Client: A tryptophan stands out among the alanines on a helical face of my target, a RelE/ParE family toxin from Caulobacterales. How does my nanobody meet it?

Target: MKVRISAPAAAELAAAVAYLWAENPTAARAVGAAIERAIESLTDFPHRGRSGQFPGTRELPVRNAPYVVIYAVRDEDVLVLRIRHTSRDPSP

Starting nanobody: QVQLVESGGGLVQAGGSLRLSCAASGFTSLILLMAWYRQAPGKEREWVAAISGYSDYTKYADSVKGRFTISRDNAKNTVYLQMNSLKPEDTAVYYCYVYSGRDYWGQGTQVTVSA

Co-folded model of the target and the binder:
Amino acid sequence: MKVRISAPAAAELAAAVAYLWAENPTAARAVGAAIERAIESLTDFPHRGRSGQFPGTRELPVRNAPYVVIYAVRDEDVLVLRIRHTSRDPSP
Amino acid sequence: QVQLVESGGGLVQAGGSLRLSCAASGFTSLILLMAWYRQAPGKEREWVAAISGYSDYTKYADSVKGRFTISRDNAKNTVYLQMNSLKPEDTAVYYCYVYSGRDYWGQGTQVTVSA
């Protein structure tokens, strides 16, 4: 199953990496890789995330990073909607 | 093939300005971060500034805050470094850097700031 990344989610992934880069590039790469691996897993396991806050959405906590991938399973693909930091205030 | 092409380096007097450019091409994965690093003679390569690949989020090393501005043109996949109020200690080879699942480095452009 194809996985597509929305513009907001791409921006959030890029921001997570950029936020850490100044302090610890090794940590920034590890977080970026962890999020990308979580997104890639949805190719084979689109329903592994829990039911999301809004109808039709699912949430996949990222292993070894404080992020959650918010996504929707559609007929032909998976759309990643948001990538949110777990210690920040929730978005609607 | 991935290419990073830097330009804009040169010789300038202290207090002057230069604008560096780096055109990125050939990327098939998300460009997550674009950055500038520099290396002065006898010193280790150091980070200067970074910008997110998809937003206006920027960060700067303390030594350049308020003097340098990083920016990006998404239509051209080009990152810029506007360097103002240049000092002799800014003299270095400046390297364009991209993170896109892997590290990509430019060949560097020389910036020389004379007293």

Consultant: Every structure and binding outcome here is a prediction from a modeled interface, with nothing measured. Numbering each chain sequentially, that tryptophan is target Trp21. Binder Leu33, Tyr97 and Tyr99 surround it, and framework Tyr37 hydrogen-bonds to it. Binder Leu32 and Tyr54 cover the helix from Ala10 to Val17, while binder Asp103 pairs with target Arg29.

Client: What does K59S do in CDR2?

Consultant: It comes out ahead in the prediction and becomes the current lead. The lysine lies against target Tyr19 and Ala22, whereas serine only grazes Ala22. Binder Leu30 also reaches target Ala10. A long, charged side chain may be a burden here.

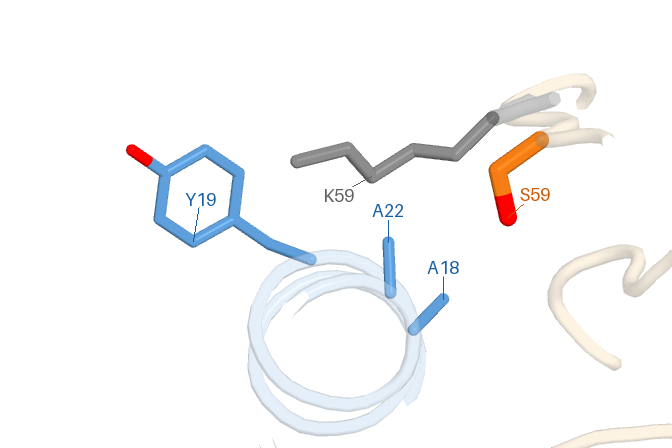
K59S near target Ala18, Tyr19 and Ala22, with the old side chain gray, the new one orange and target residues blue. Only one of the repeated predictions is pictured each time, with dashes for its possible hydrogen bonds; a bond that most other predictions lack is treated as absent in the text.

Client: And L30Y with L33E, in CDR1?

Consultant: This mutant falls far behind in the prediction, with no reliable placement. Binder Leu30 covers target Ala10, and Leu33 meets Ala18 and Trp21. A carboxylate probably suits that nonpolar patch poorly, though either substitution could be responsible.

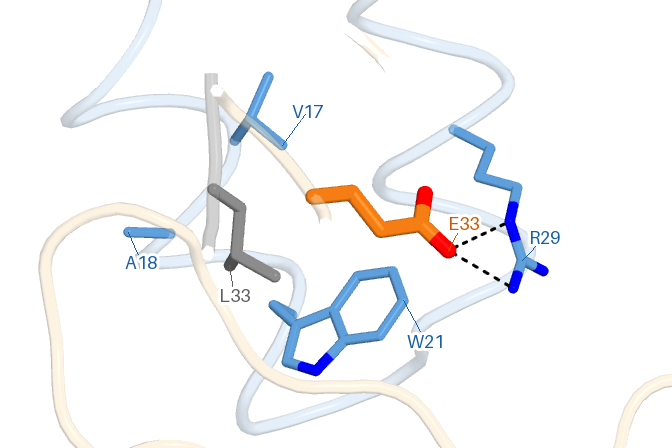
L33E beside target Val17, Ala18, Trp21 and Arg29.

Client: What about S52N in CDR2?

Consultant: By the model, it is much less likely to bind. Serine skims target Ala14, Ala15 and Ala18, while asparagine settles against Ala14. Those contacts don't explain the drop.

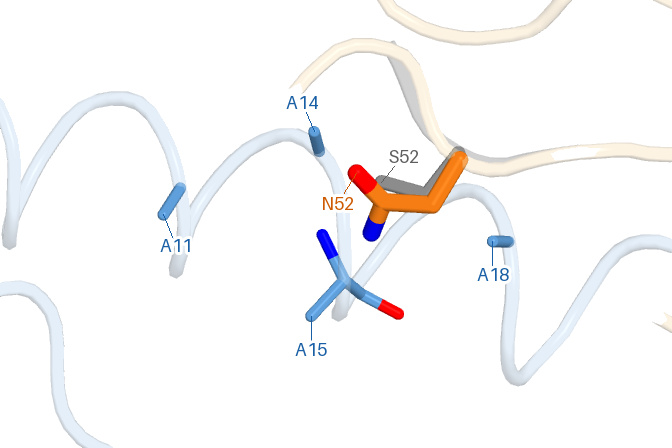
S52N beside target Ala11, Ala14, Ala15 and Ala18.

Client: Suppose I combine S52M, Y54E and Y99D?

Consultant: The prediction puts that far behind, without a dependable pose. Besides enlarging Ser52, it replaces two rings with acids. Binder Tyr54 covers target Ala10, Ala11 and Ala14, and Tyr99 contacts Val17, Trp21 and Arg29, hydrogen-bonding to the arginine's backbone. Losing that coverage is a plausible cause.

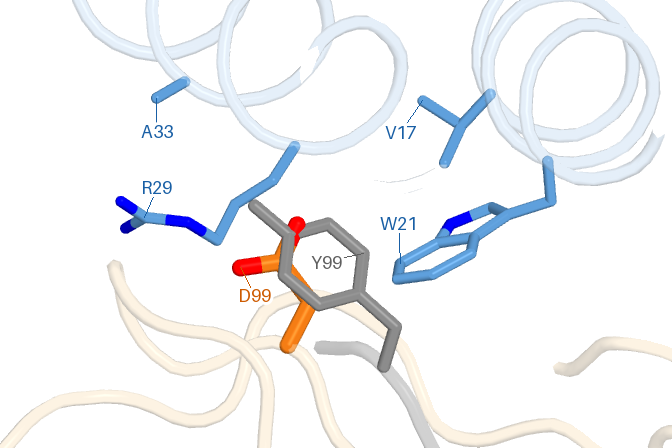
Y99D among target Val17, Trp21, Arg29 and Ala33.

Client: How about L30Q, S52T and Y54N?

Consultant: They leave the nanobody much less likely to bind, by the model, and its position is uncertain. All three sites face the target's alanines, where amides presumably replace leucine and tyrosine poorly. Their individual effects can't be separated.

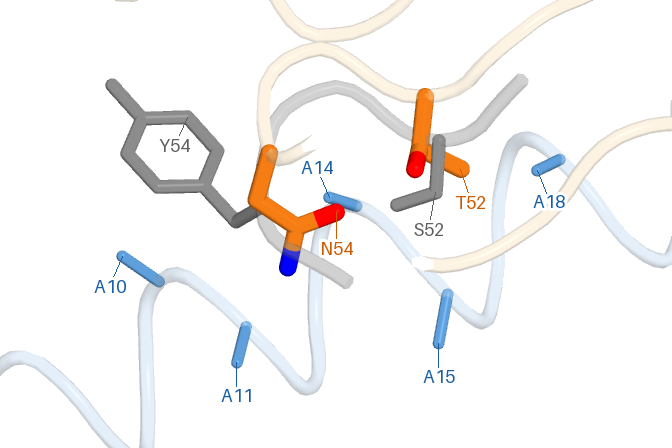
S52T and Y54N along target Ala10, Ala11, Ala14, Ala15 and Ala18.

Client: What happens with S55G and Y97M?

Consultant: The pair moves ahead in the prediction and joins K59S in the current lead. Glycine gives up serine's faint touch on target Ala15. Methionine keeps the Trp21 contact but loses tyrosine's hydrogen bond to Arg29. Its flexible chain may fit the indole better, or glycine may relax CDR2.

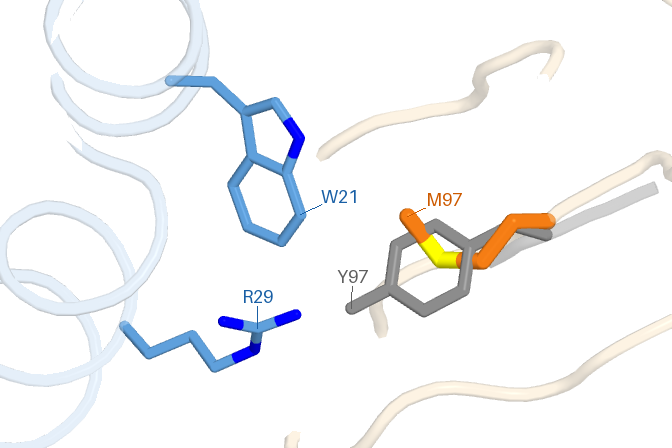
Y97M next to target Trp21 and Arg29.

Client: And L32I with D103G?

Consultant: That mutant is much less likely to bind, and the model cannot place it with confidence. Binder Leu32 rests on target Leu13, Ala14 and Val17, and Asp103 forms the Arg29 salt bridge. Altered branching, the lost charge or both could matter.

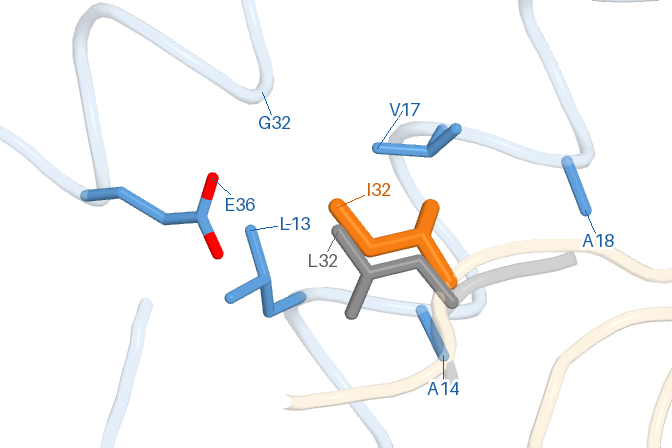
L32I laid onto the earlier pose, near target Leu13, Ala14, Val17, Ala18, Gly32 and Glu36.

Client: What does S52N do on the current lead?

Consultant: It lands far behind in the prediction here too. Serine now contacts target Ala14, and asparagine adds Ala18, so broader contact alone doesn't account for the result.

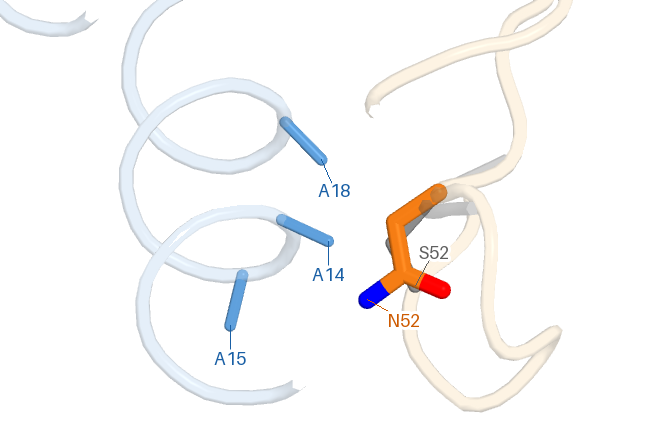
S52N facing target Ala14, Ala15 and Ala18.

Client: How do M97Y and D103Y fare in CDR3?

Consultant: They trail far behind in the prediction, with no trustworthy pose. Binder Met97 lies against target Trp21, but earlier leads accommodate tyrosine there. I therefore suspect the loss of Asp103's pairing with Arg29, though this mutant doesn't isolate it.

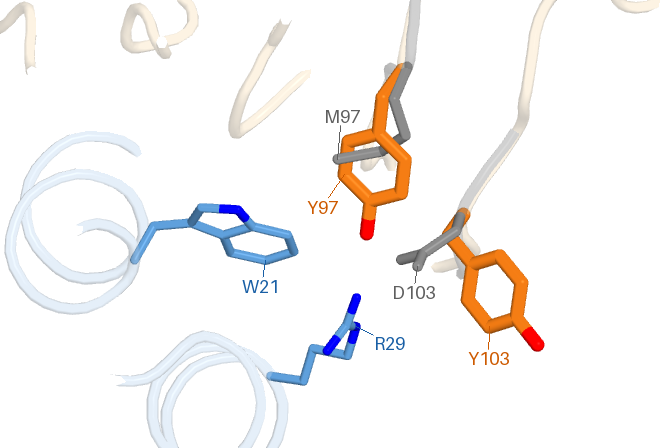
D103Y and M97Y laid onto the earlier pose, by target Trp21 and Arg29.

Client: What about Y99Q alone?

Consultant: Binding becomes much less likely, by the model. Tyrosine spans target Val17, Trp21 and Arg29, while glutamine retains only Trp21. The broad ring appears to link these residues in a way a slim polar chain cannot.

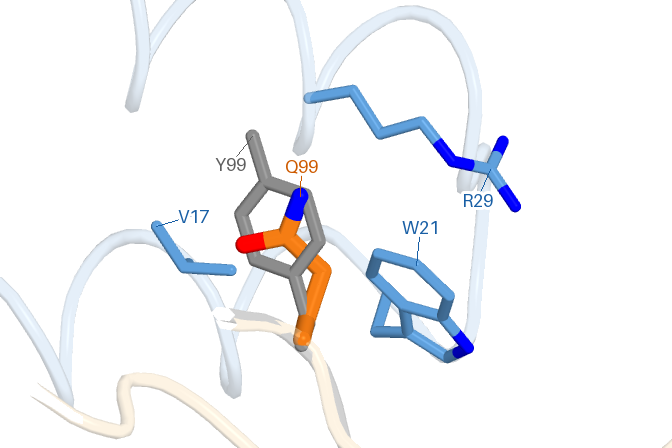
Y99Q with target Val17, Trp21 and Arg29.

Client: And L32W together with Y99D?

Consultant: Far behind in the prediction, with the pose unresolved. Tryptophan may crowd binder Leu32's place on target Leu13, Ala14 and Val17. Aspartate also removes the Tyr99 ring, which could be enough by itself, judging from Y99Q.

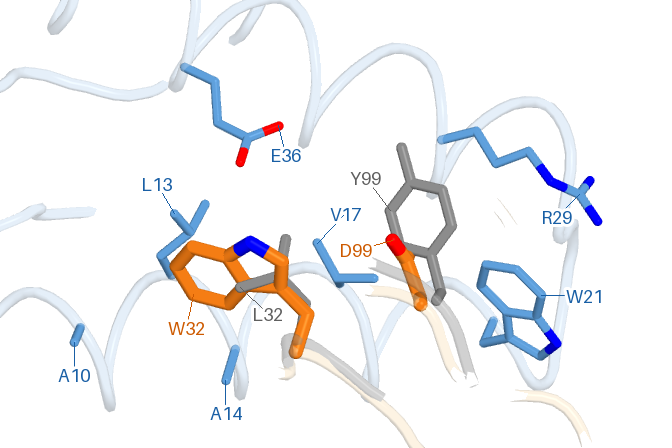
L32W and Y99D laid onto the earlier pose, among target Ala10, Leu13, Ala14, Val17, Trp21, Arg29 and Glu36.

Client: What if I pair L33W with S52G?

Consultant: The model rates it much less likely to bind and finds no convincing arrangement. An indole may be too large for binder Leu33's spot against target Ala18 and Trp21, while glycine removes the side chain touching Ala14.

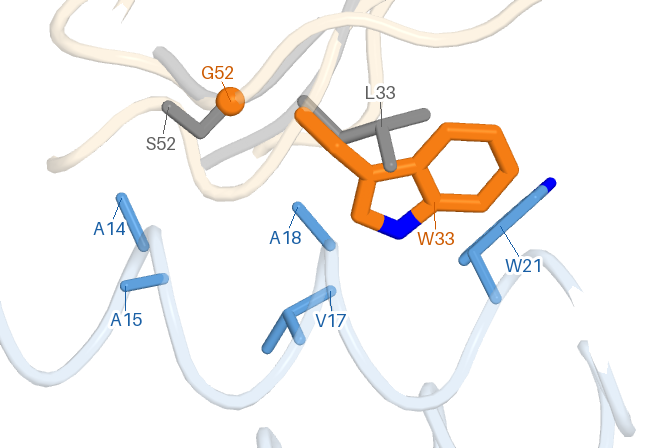
L33W and S52G laid onto the earlier pose, near target Ala14, Ala15, Val17, Ala18 and Trp21.

Client: What does G101F do in CDR3?

Consultant: It comes out about level in the prediction, so the current lead stays. Glycine only brushes target Glu36, whereas phenylalanine lies against Leu13, Gly32 and Glu36. Binder Leu30 gains target Ile5 and Tyr99 hydrogen-bonds to Arg29's backbone, but Ser52 loses Ala14. Gains and losses may cancel.

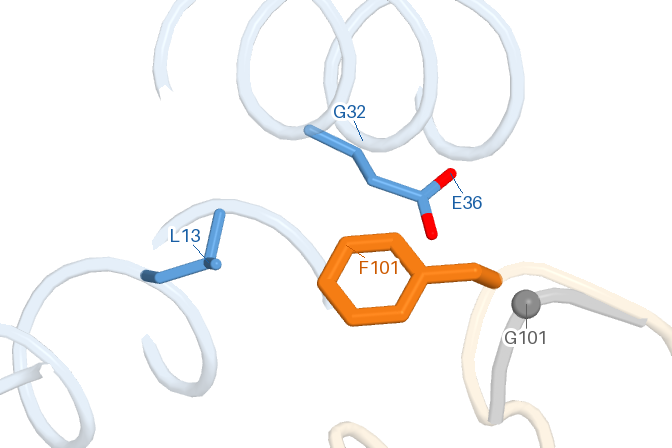
G101F beside target Leu13, Gly32 and Glu36.

Client: And S59R?

Consultant: That slips behind in the prediction. Where serine grazes target Ala22, arginine presses against it, hydrogen-bonds to Tyr19's backbone and forms a salt bridge with Glu23. Binder Leu33 also gains Val17. Yet both arginine and lysine trail serine, perhaps because ordering and desolvating a long cation costs more than it returns.

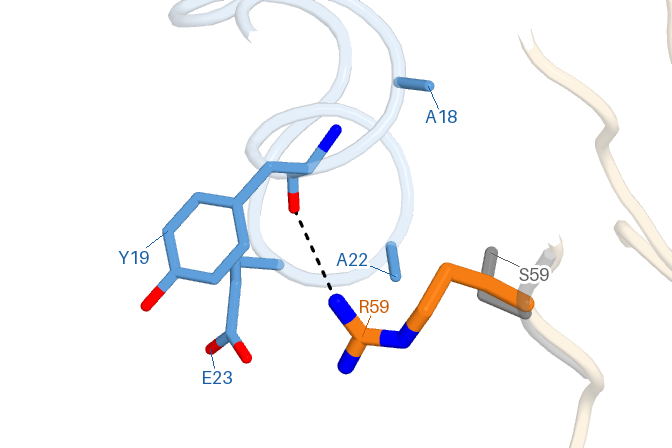
S59R near target Ala18, Tyr19, Ala22 and Glu23.

Client: How does L32V compare?

Consultant: It is much less likely to bind, by the model. Valine touches the same target residues as leucine: Leu13, Ala14 and Val17. The contacts leave the drop unexplained, though a shorter, beta-branched chain may fill the space less well.

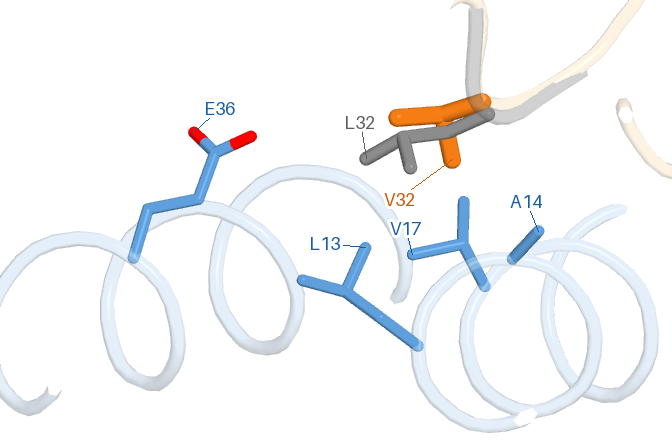
L32V by target Leu13, Ala14, Val17 and Glu36.

Client: What about A50I in CDR2?

Consultant: The prediction is essentially unchanged, and the current lead keeps alanine. That residue has no lasting target contact, while isoleucine reaches Trp21 and Ala22. With Trp21 already well surrounded, extra bulk may add little.

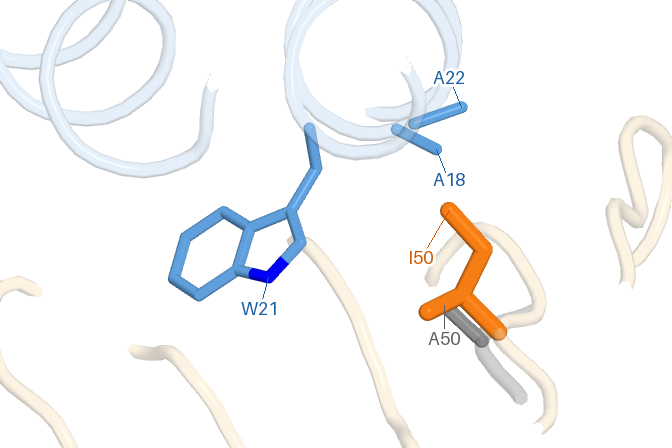
A50I next to target Ala18, Trp21 and Ala22.

Client: And S52N, Y57S and G101F together?

Consultant: This mutant pulls ahead in the prediction and becomes the current lead. Asn52 extends serine's contact from target Ala14 to Ala18. Ser57 only skims Ala18, where tyrosine covers Ala18 and Tyr19. Phe101 reaches Leu13, Gly32 and Glu36, well beyond glycine's light touch. Elsewhere, binder Leu30 gains Ile5, Leu33 gains Val17, and Arg102 forms a salt bridge with Glu36.

Alone, S52N falls far behind and G101F is level, so context seems to matter. Shrinking residue 57 may make room for asparagine, but Y57S is never tested separately.

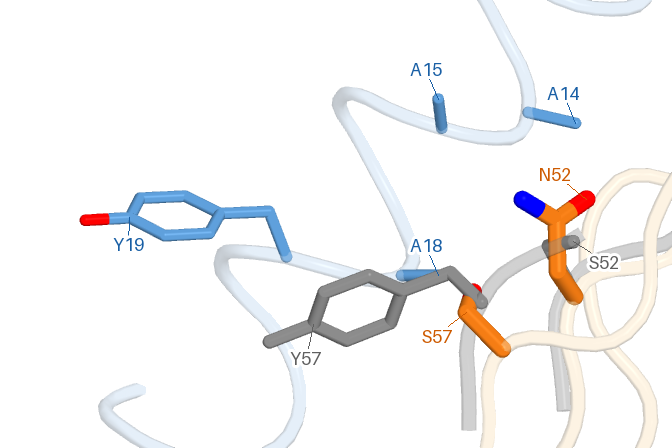
S52N and Y57S along target Ala14, Ala15, Ala18 and Tyr19.

Client: Which design is best overall?

Consultant: That last mutant, carrying S52N, S55G, Y57S, K59S, Y97M and G101F. It is far ahead of the start in the prediction, with a confidently modeled interface.

Final nanobody: QVQLVESGGGLVQAGGSLRLSCAASGFTSLILLMAWYRQAPGKEREWVAAINGYGDSTSYADSVKGRFTISRDNAKNTVYLQMNSLKPEDTAVYYCMVYSFRDYWGQGTQVTVSA

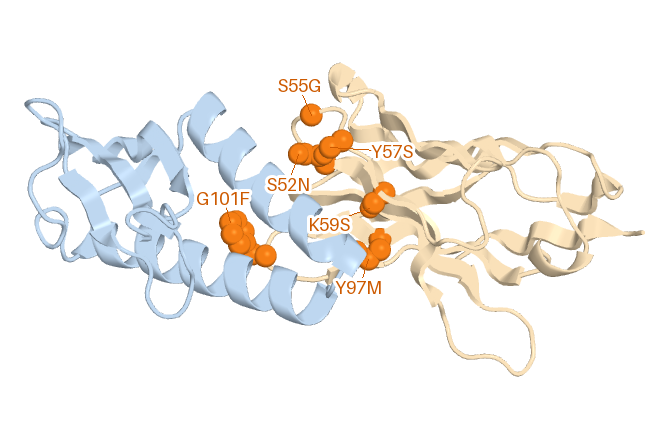
The final complex, with the target pale blue, the binder pale orange and side chains that differ from the start as orange spheres.

Client: So what does this target want from a binder?

Consultant: The predictions favor close nonpolar coverage of its helical face. Around target Trp21, that means binder Leu33, Met97, Trp47, the hydrogen-bonding Tyr37 and the ring of Tyr99. Along the alanine-rich stretch, they favor Leu30, Leu32 and Tyr54. Single substitutions make the clearest case for Leu32 and Tyr99.

Charges sit best at the edges, with binder Asp103 on target Arg29 and Arg102 on Glu36. Position 59 prefers a small serine, while Asn52, Ser57 and Phe101 are favored as a set.

The predictions argue against long cations at 59, valine at 32 and asparagine at 52 by itself. Combined mutants also caution against acids or amides replacing the nonpolar contacts, tryptophan at 32 or 33, and removing Asp103. Extra contacts alone don't ensure better predicted binding.